# Substitutions in a helical minibinder against an RskA domain

A surface built from strands presents hydrophobic side chains, polar amides and exposed backbone close together, and a binder has to cover the first without leaving the others short of hydrogen bonds. The site on this target, a bacterial anti-sigma K factor RskA C-terminal domain-containing protein, poses that problem, with charged residues around it as well. Every gain, loss or lack of change described here, like every structure, is estimated by computation rather than measured.

Target sequence: MKKSLLLLSTSLLLLTACGENRSERSEELDTETIQYPMPVGGEIKYDKHGSETWFAYGAMLEVGDFKANGVTQAHQFEDGYYLHTVTLNVDPAEDGYFYEGWLVKGSSVISTGHLSNYFGDSRHSLRFDSSEDYTGHTEVIVTLEPDDGNPAPALHVAEGELRITER

Starting binder, 66 residues: DEEAERNLFRFLVLLLRDFVAREIRENGEADPEKVRGKLRFLLAVYEEGAERRRRRAARRRRAAGQ

Predicted starting complex, target first:
């Protein structure tokens, strides 16, 4: 069998995995996500990325009159892989709206995607993965967004700060 | 704002329950050491949130001239 055919098959599988992984991440996080590292105890590993080299976490607190609270975490691993999560207790968004997560460093504001409401109750979750280094983006914001295509953050619902923590 | 702190604590207890249930479903048991570690983490989150609320309240009193 020719090497060219085998290489094409391998490349096609990798592209499919990357695309699917990005588009479906929030719902998979609710049911099959990695266990979050504990603040105490030993080294944390993530199979394909090596040992954890950096960890930060904080509480998500309500903004204004919203009734919201939760937990945010972030990790970096030996190969530079960055993993960020938000778990938020908040009423489901009304029709025509959704919750969106953001990482902030001064004027740099990065969308981390839509929060998933898999159970249809107050439980919302978000997983954001990147090969880029976002360890400097320690401010975490959740907004309530109208479904109108506006890319900028809208109404702030909850805020947190990722505090760097030694383990 | 004591109500907000209690609501955060209740949510963190829910997260612990969900963690234990997942461990039982996936591994047939909930390892006491992992559960203890998860609990310590959730308490740390609760205490951090309470501290931030205290700092926010202090800033509001200074802005109000108190």
């Amino acid at each position: 069998m020719k090497k060219s055919l085998l290489l094409l098959s391998t490349s096609l599988l990798l592209l499919t995995a990357c695309g699917e992984n990005r588009s479906e991440r929030s719902e998979e996080l609710d049911t099959e996500t990695i266990q979050y590292p504990m603040p105490v105890g030993g080294e944390i590993k993530y199979d394909k990325h090596g040992s954890e080299t950096w960890f930060a976490y904080g509480a998500m607190l309500e903004v204004g009159d919203f009734k919201a609270n939760g937990v945010t975490q972030a990790h970096q691993f030996e190969d530079g892989y960055y993993l960020h999560t938000v778990t938020l207790n908040v009423d489901p968004a009304e029709d025509g709206y959704f919750y969106e997560g953001w990482l902030v460093k001064g004027s740099s504001v990065i969308s981390t995607g839509h929060l998933s409401n898999y159970f249809g109750d107050s439980r919302h979750s978000l997983r954001f993965d990147s090969s880029e280094d976002y360890t400097g983006h320690t401010e975490v914001i959740v907004t309530l967004e109208p479904d109108d295509g506006n890319p900028a953050p809208a109404l702030h619902v909850a805020e947190g700060e990722l505090r760097i923590t030694e383990r | 704002d004591e109500e907000a702190e209690r609501n955060l604590f209740r949510f963190l207890v829910l997260l612990l329950r969900d963690f234990v249930a997942r461990e039982i479903r996936e591994n047939g048991e909930a390892d006491p050491e992992k559960v203890r570690g998860k609990l310590r983490f959730l308490l740390a989150v609760y205490e951090e949130g309470a501290e931030r609320r205290r700092r926010r309240a202090a800033r509001r009193r200074r802005a109000a001239g108190q």

## Round 1: N7S

N7S is predicted to improve binding greatly. On the binder's first helix, Asn7 only grazes target Asn69 and Asn89, whereas Ser7 hydrogen-bonds to both. The shorter side chain probably places its polar group at a better distance from these amides. The binder also shifts, bringing its Phe41 against target Phe55. Ser7 is carried forward.

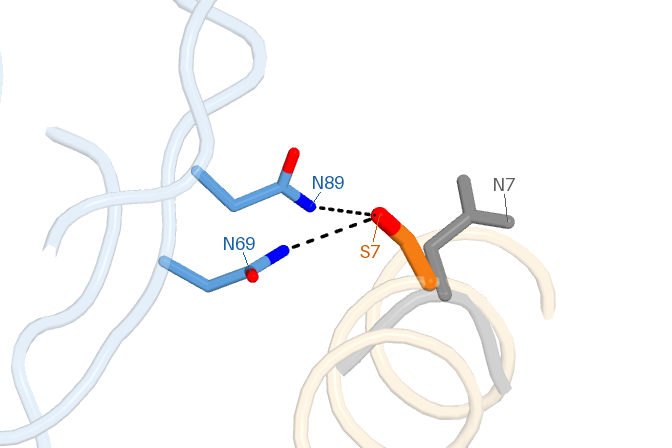
N7S beside target Asn69 and Asn89, with the old binder laid onto the new pose; the old side chain is gray, the new one orange and target residues blue. Throughout, dashed lines are the polar contacts of just the one model drawn; the text follows the consensus of the predictions, so the two can differ.

## Round 2: L43A

Predicted binding improves with L43A. Neither leucine nor alanine at this second-helix position makes a stable target contact, so local contacts do not explain the gain. The binder repositions and its Phe9 picks up target Leu7, which suggests an indirect effect. The best design so far now carries N7S and L43A.

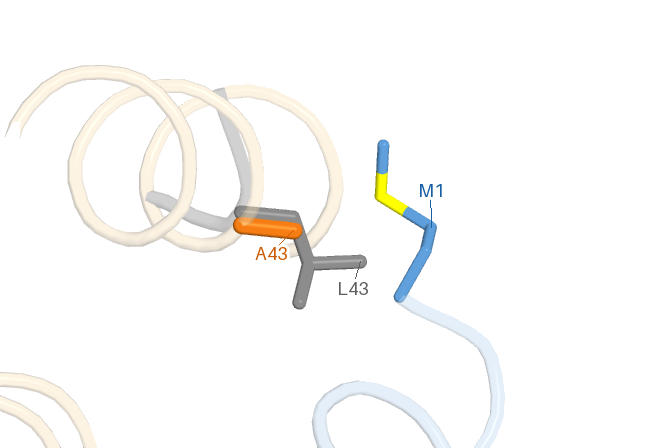
L43A with target Met1, the old binder superimposed on the new pose.

## Round 3: E47W

E47W leaves predicted binding about the same. Glu47, on the binder's second helix, rests against target Met1, while the tryptophan finds no lasting partner. Binder Arg55 also ceases to sit near the like charge of target Arg163. A large aromatic ring seems to offer little without a surface to cover, and Glu47 stays.

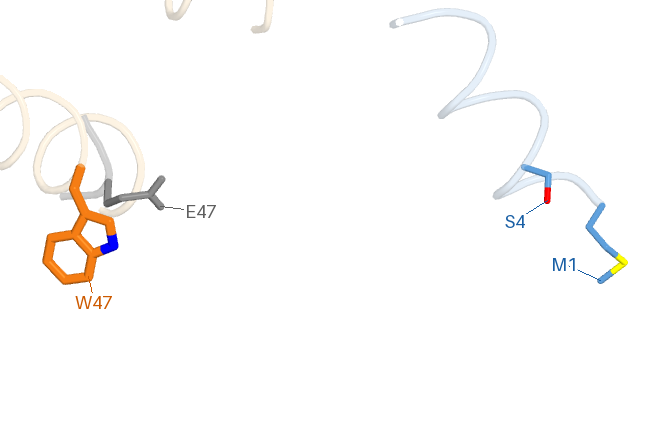
E47W with target Met1 and Ser4.

## Round 4: S7M

S7M is predicted to impair binding severely. Binder Ser7 hydrogen-bonds to target Asn69 in the best design so far; methionine instead lies against target Lys67 in an altered pose. Since serine outperforms both asparagine and methionine, the position appears to need small size together with a well-placed polar group. Ser7 is retained.

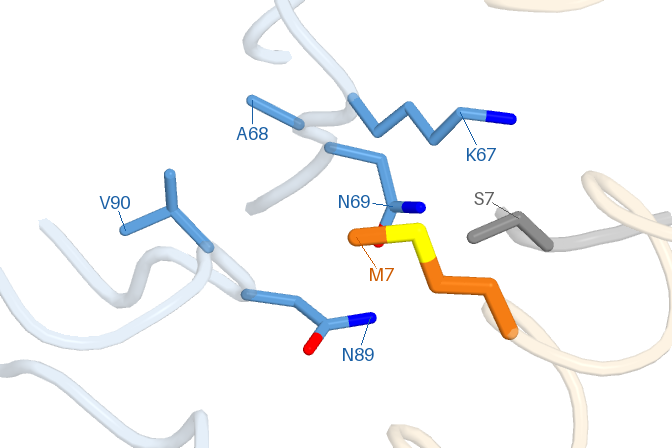
S7M among target Lys67, Ala68, Asn69, Asn89 and Val90.

## Round 5: V45A

With V45A, predicted binding is greatly impaired. Val45 projects from the binder's second helix onto target Tyr57, Ala59 and Val71, a hydrophobic patch on the strands. The alanine variant cannot be placed reliably, so its contacts are unknown. Removing two methyl groups plausibly leaves this patch underfilled, and the valine stays.

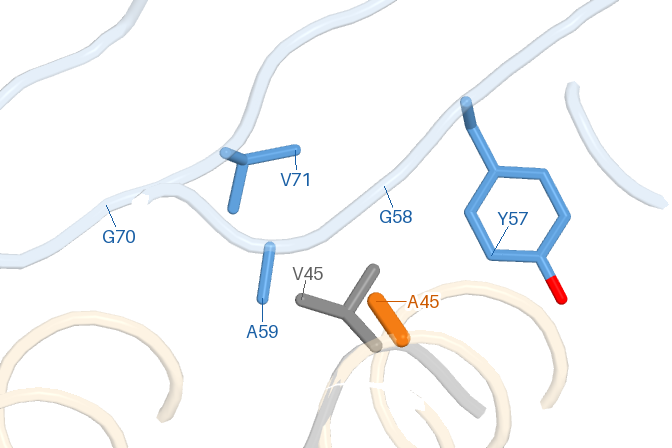
V45A near target Tyr57, Ala59 and Val71, the variant laid onto the earlier design's pose.

## Round 6: F41N

F41N sharply impairs computed binding. One helical turn from Val45, the binder's Phe41 spans target Val40, Phe55, Tyr57, Val71 and Gln73. With asparagine, no dependable arrangement of the complex emerges. A small polar amide is probably a poor replacement for a ring covering so much aromatic and aliphatic surface. Phe41 is kept.

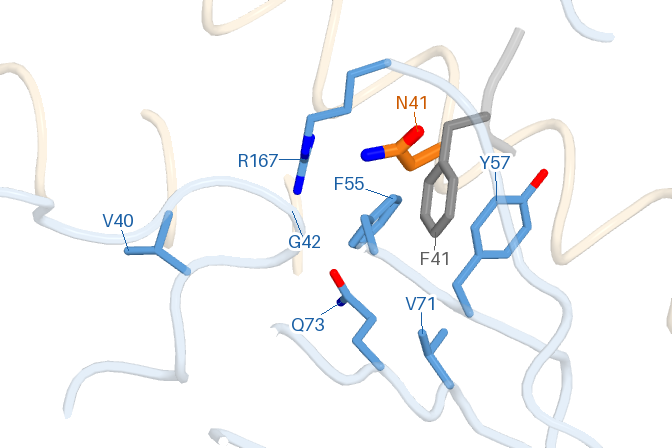
F41N with target residues including Val40, Phe55, Tyr57, Val71 and Gln73.

## Round 7: Y46S

The prediction for Y46S is a large impairment of binding. Tyr46, on the binder's second helix, touches target Ser4, and serine keeps no regular contact. As the binder moves, its Phe11 gains target Arg123, but its Ser7, Phe9 and Leu15 lose target Asn69, Leu7 and Thr87, respectively. These first-helix losses suggest that the tyrosine helps position the binder as a whole. It remains in place.

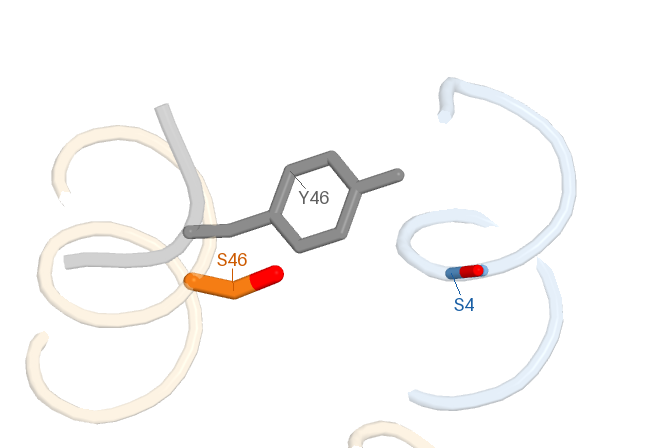
Y46S with target Ser4.

## Round 8: R56K

R56K is predicted to impair binding. Farther along the second helix, binder Arg56 forms both a salt bridge with target Glu62 and a hydrogen bond to its backbone. Lysine merely brushes target Gly64. The charge is unchanged, so arginine's reach and multiple hydrogen-bond donors probably account for the difference. Arg56 stays.

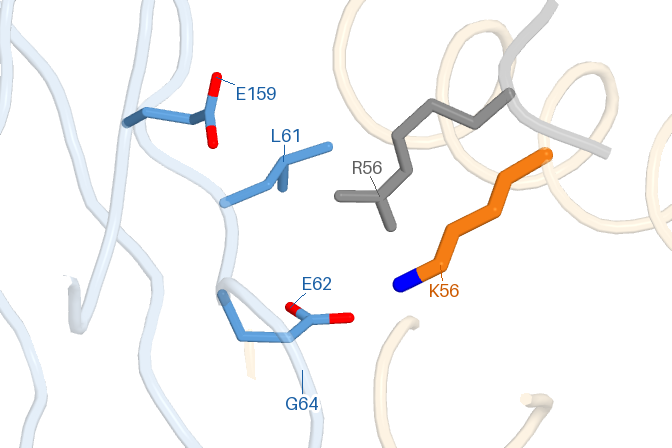
R56K near target Leu61, Glu62, Gly64 and Glu159.

## Round 9: G49L

Modelled binding is impaired by G49L. Gly49 of the binder's second helix scarcely meets target Ala59 and Leu61, and leucine presses against both. However, the pose changes, and among several contacts exchanged, binder Ser7 loses its hydrogen bond to target Asn69. The added bulk may displace a helix that already lies close to the target. Gly49 is retained.

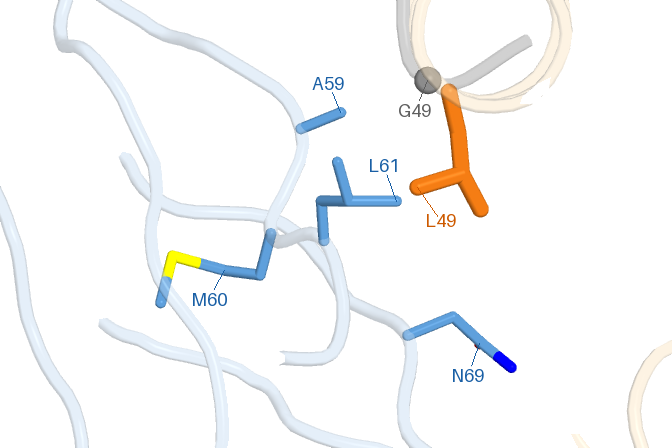
G49L with target Ala59, Met60, Leu61 and Asn69.

## Round 10: F11L

F11L is expected to impair binding greatly. From the first helix, binder Phe11 covers target Gly70, Thr87, Leu88 and Asn89; leucine reaches only Asn89. The binder shifts, and its Glu48 loses a hydrogen bond to the backbone of target Ala59. A flat ring likely suits the open surface beside a glycine better than a branched chain does, so Phe11 stays.

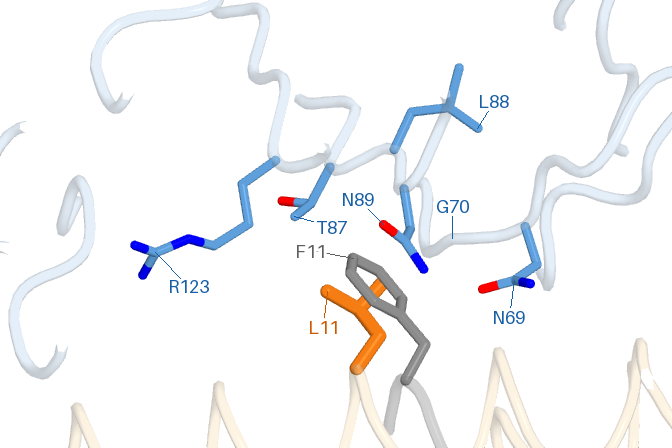
F11L with target Asn69, Gly70, Thr87, Leu88, Asn89 and Arg123.

## Round 11: R53L

R53L is predicted to improve binding. Arg53, on the binder's second helix, lies against target Leu61 and forms a salt bridge with Glu62. Leucine keeps only the Leu61 contact, which may be better served by a nonpolar partner. In the adjusted pose, binder Arg56 loses its backbone hydrogen bond to target Glu62, while binder Arg55 moves clear of target Arg163, possibly easing repulsion. R53L joins N7S and L43A in the best design so far.

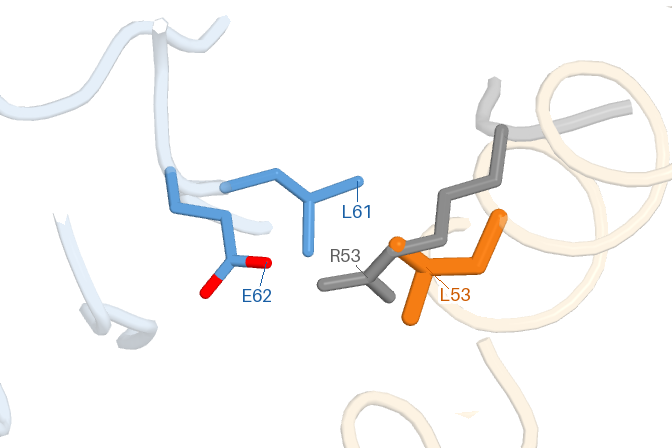
R53L beside target Leu61 and Glu62.

## Round 12: K38Y

Predicted binding is essentially unchanged by K38Y. On the second helix, binder Lys38 skims the target loop residues Met38 and Pro39, and tyrosine skims only Met38. The pose shifts and binder Glu48 gains a salt bridge with target Arg163, without net benefit. Position 38 looks peripheral, and the substitution is not kept.

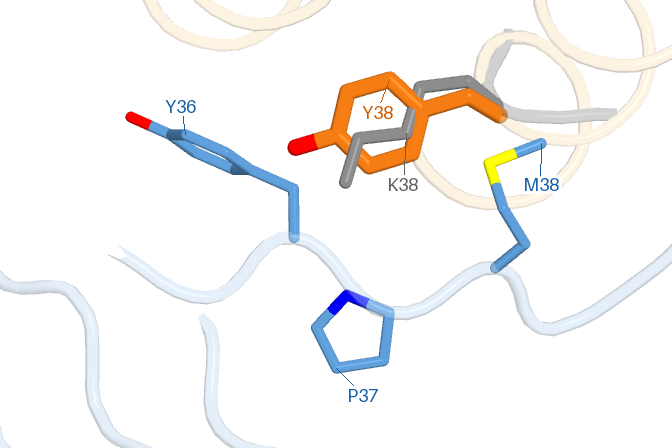
K38Y near target Tyr36, Pro37 and Met38, the old binder overlaid on the new pose.

## Round 13: E48I

E48I has a roughly neutral effect on computed binding. Glu48, on the binder's second helix, hydrogen-bonds to the backbone of target Ala59 and leans on Arg163. Isoleucine, in a shifted pose, contacts target Tyr57 and Arg163. The new nonpolar packing may offset the lost hydrogen bond. Glu48 stays.

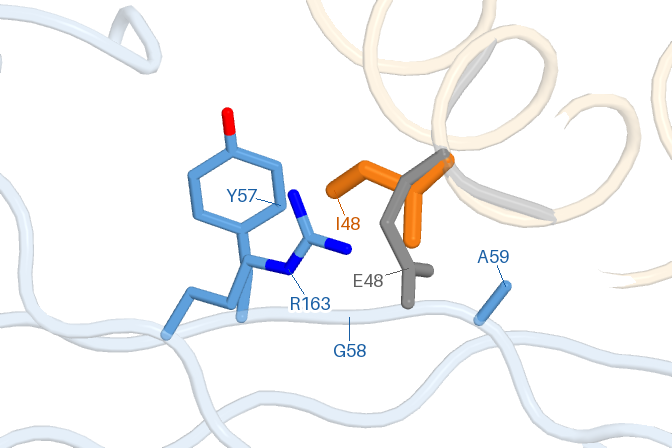
E48I with target Tyr57, Gly58, Ala59 and Arg163, the old binder laid onto the new pose.

## Round 14: R52L

Little change in binding is predicted for R52L. Arg52, on the binder's second helix, hydrogen-bonds to the backbones of target Ala59 and Glu159 and touches Leu61; leucine retains only the last contact. As the binder resettles, its Glu48 gains a salt bridge with target Arg163 and its Arg56 loses the one with Glu62. The rearrangement may compensate for the missing hydrogen bonds. Arg52 remains.

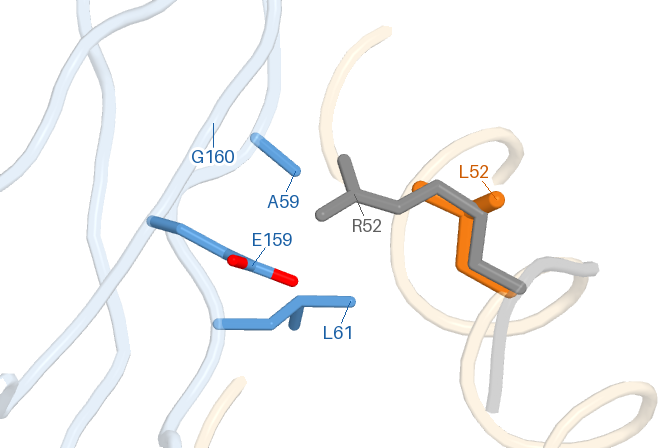
R52L with target Ala59, Leu61, Glu159 and Gly160.

## Round 15: L8T

L8T impairs predicted binding. Both side chains contact target Asn69 from the first helix, so that contact alone does not explain the result. The pose changes, however: binder Phe41 loses target Phe55, and binder Arg17 approaches the like charge of target Arg123. Leucine may support a more favorable seating, and it is kept.

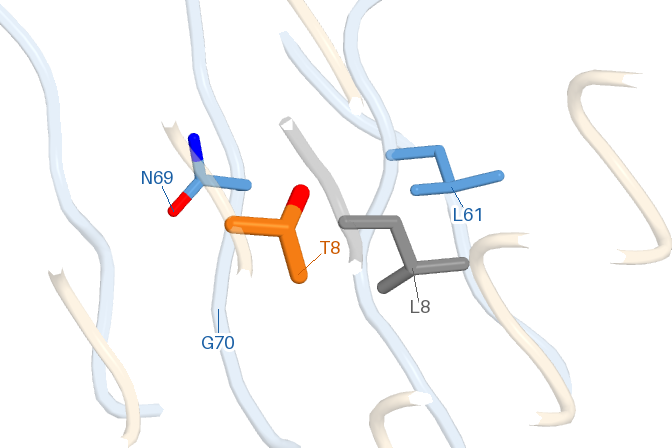
L8T near target Leu61, Asn69 and Gly70.

## Round 16: L15M

With L15M, modelled binding holds about level. Leu15 on the binder's first helix rests on target Thr87, and methionine reaches Val71 as well. Either hydrophobic side chain appears adequate, and Leu15 stays.

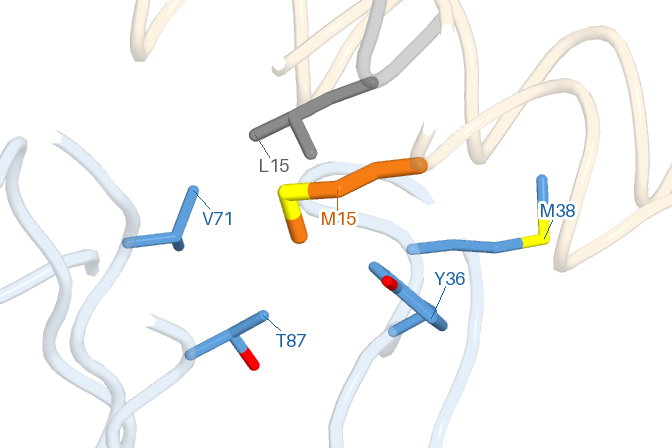
L15M with target Tyr36, Met38, Val71 and Thr87.

## The resulting design

The best design overall is that of round 11, with N7S, L43A and R53L. It is predicted to bind far better than the starting design, and its interface is modelled with confidence.

Final sequence: DEEAERSLFRFLVLLLRDFVAREIRENGEADPEKVRGKLRFLAAVYEEGAERLRRRAARRRRAAGQ

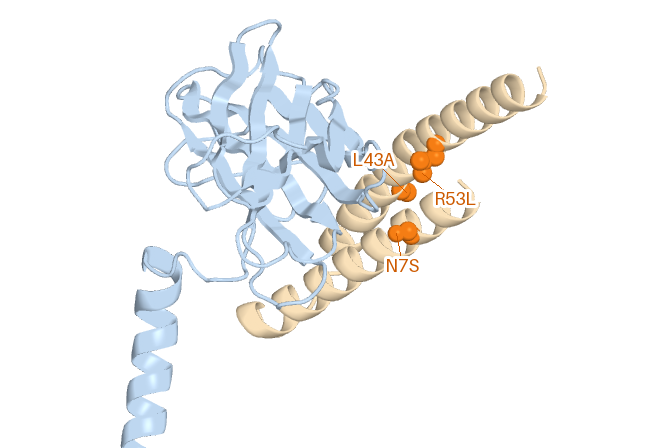
The whole final complex, with the target pale blue, the binder pale orange and the side chains that differ from the start as orange spheres.

## What this target wants from a binder

The predictions favor three hydrophobic anchors on the target's strands: binder Phe11 over target Gly70 and Thr87 to Asn89, binder Phe41 against target Phe55, Tyr57 and Val71, and binder Val45 against target Tyr57, Ala59 and Val71. Around these, they favor a small hydrogen-bonding serine at binder position 7 and leucine at 8, both facing target Asn69, leucine at 53 for target Leu61, and arginine at 56 for target Glu62. Binder Ala43 and Tyr46 are also preferred, perhaps through their influence on the pose.

Binder positions 15, 38, 47, 48 and 52 each tolerate the one alternative tried. The predictions argue against shrinking the anchors or Tyr46, adding bulk at 7 or 49, placing threonine at 8, and treating lysine as equivalent to arginine at 56.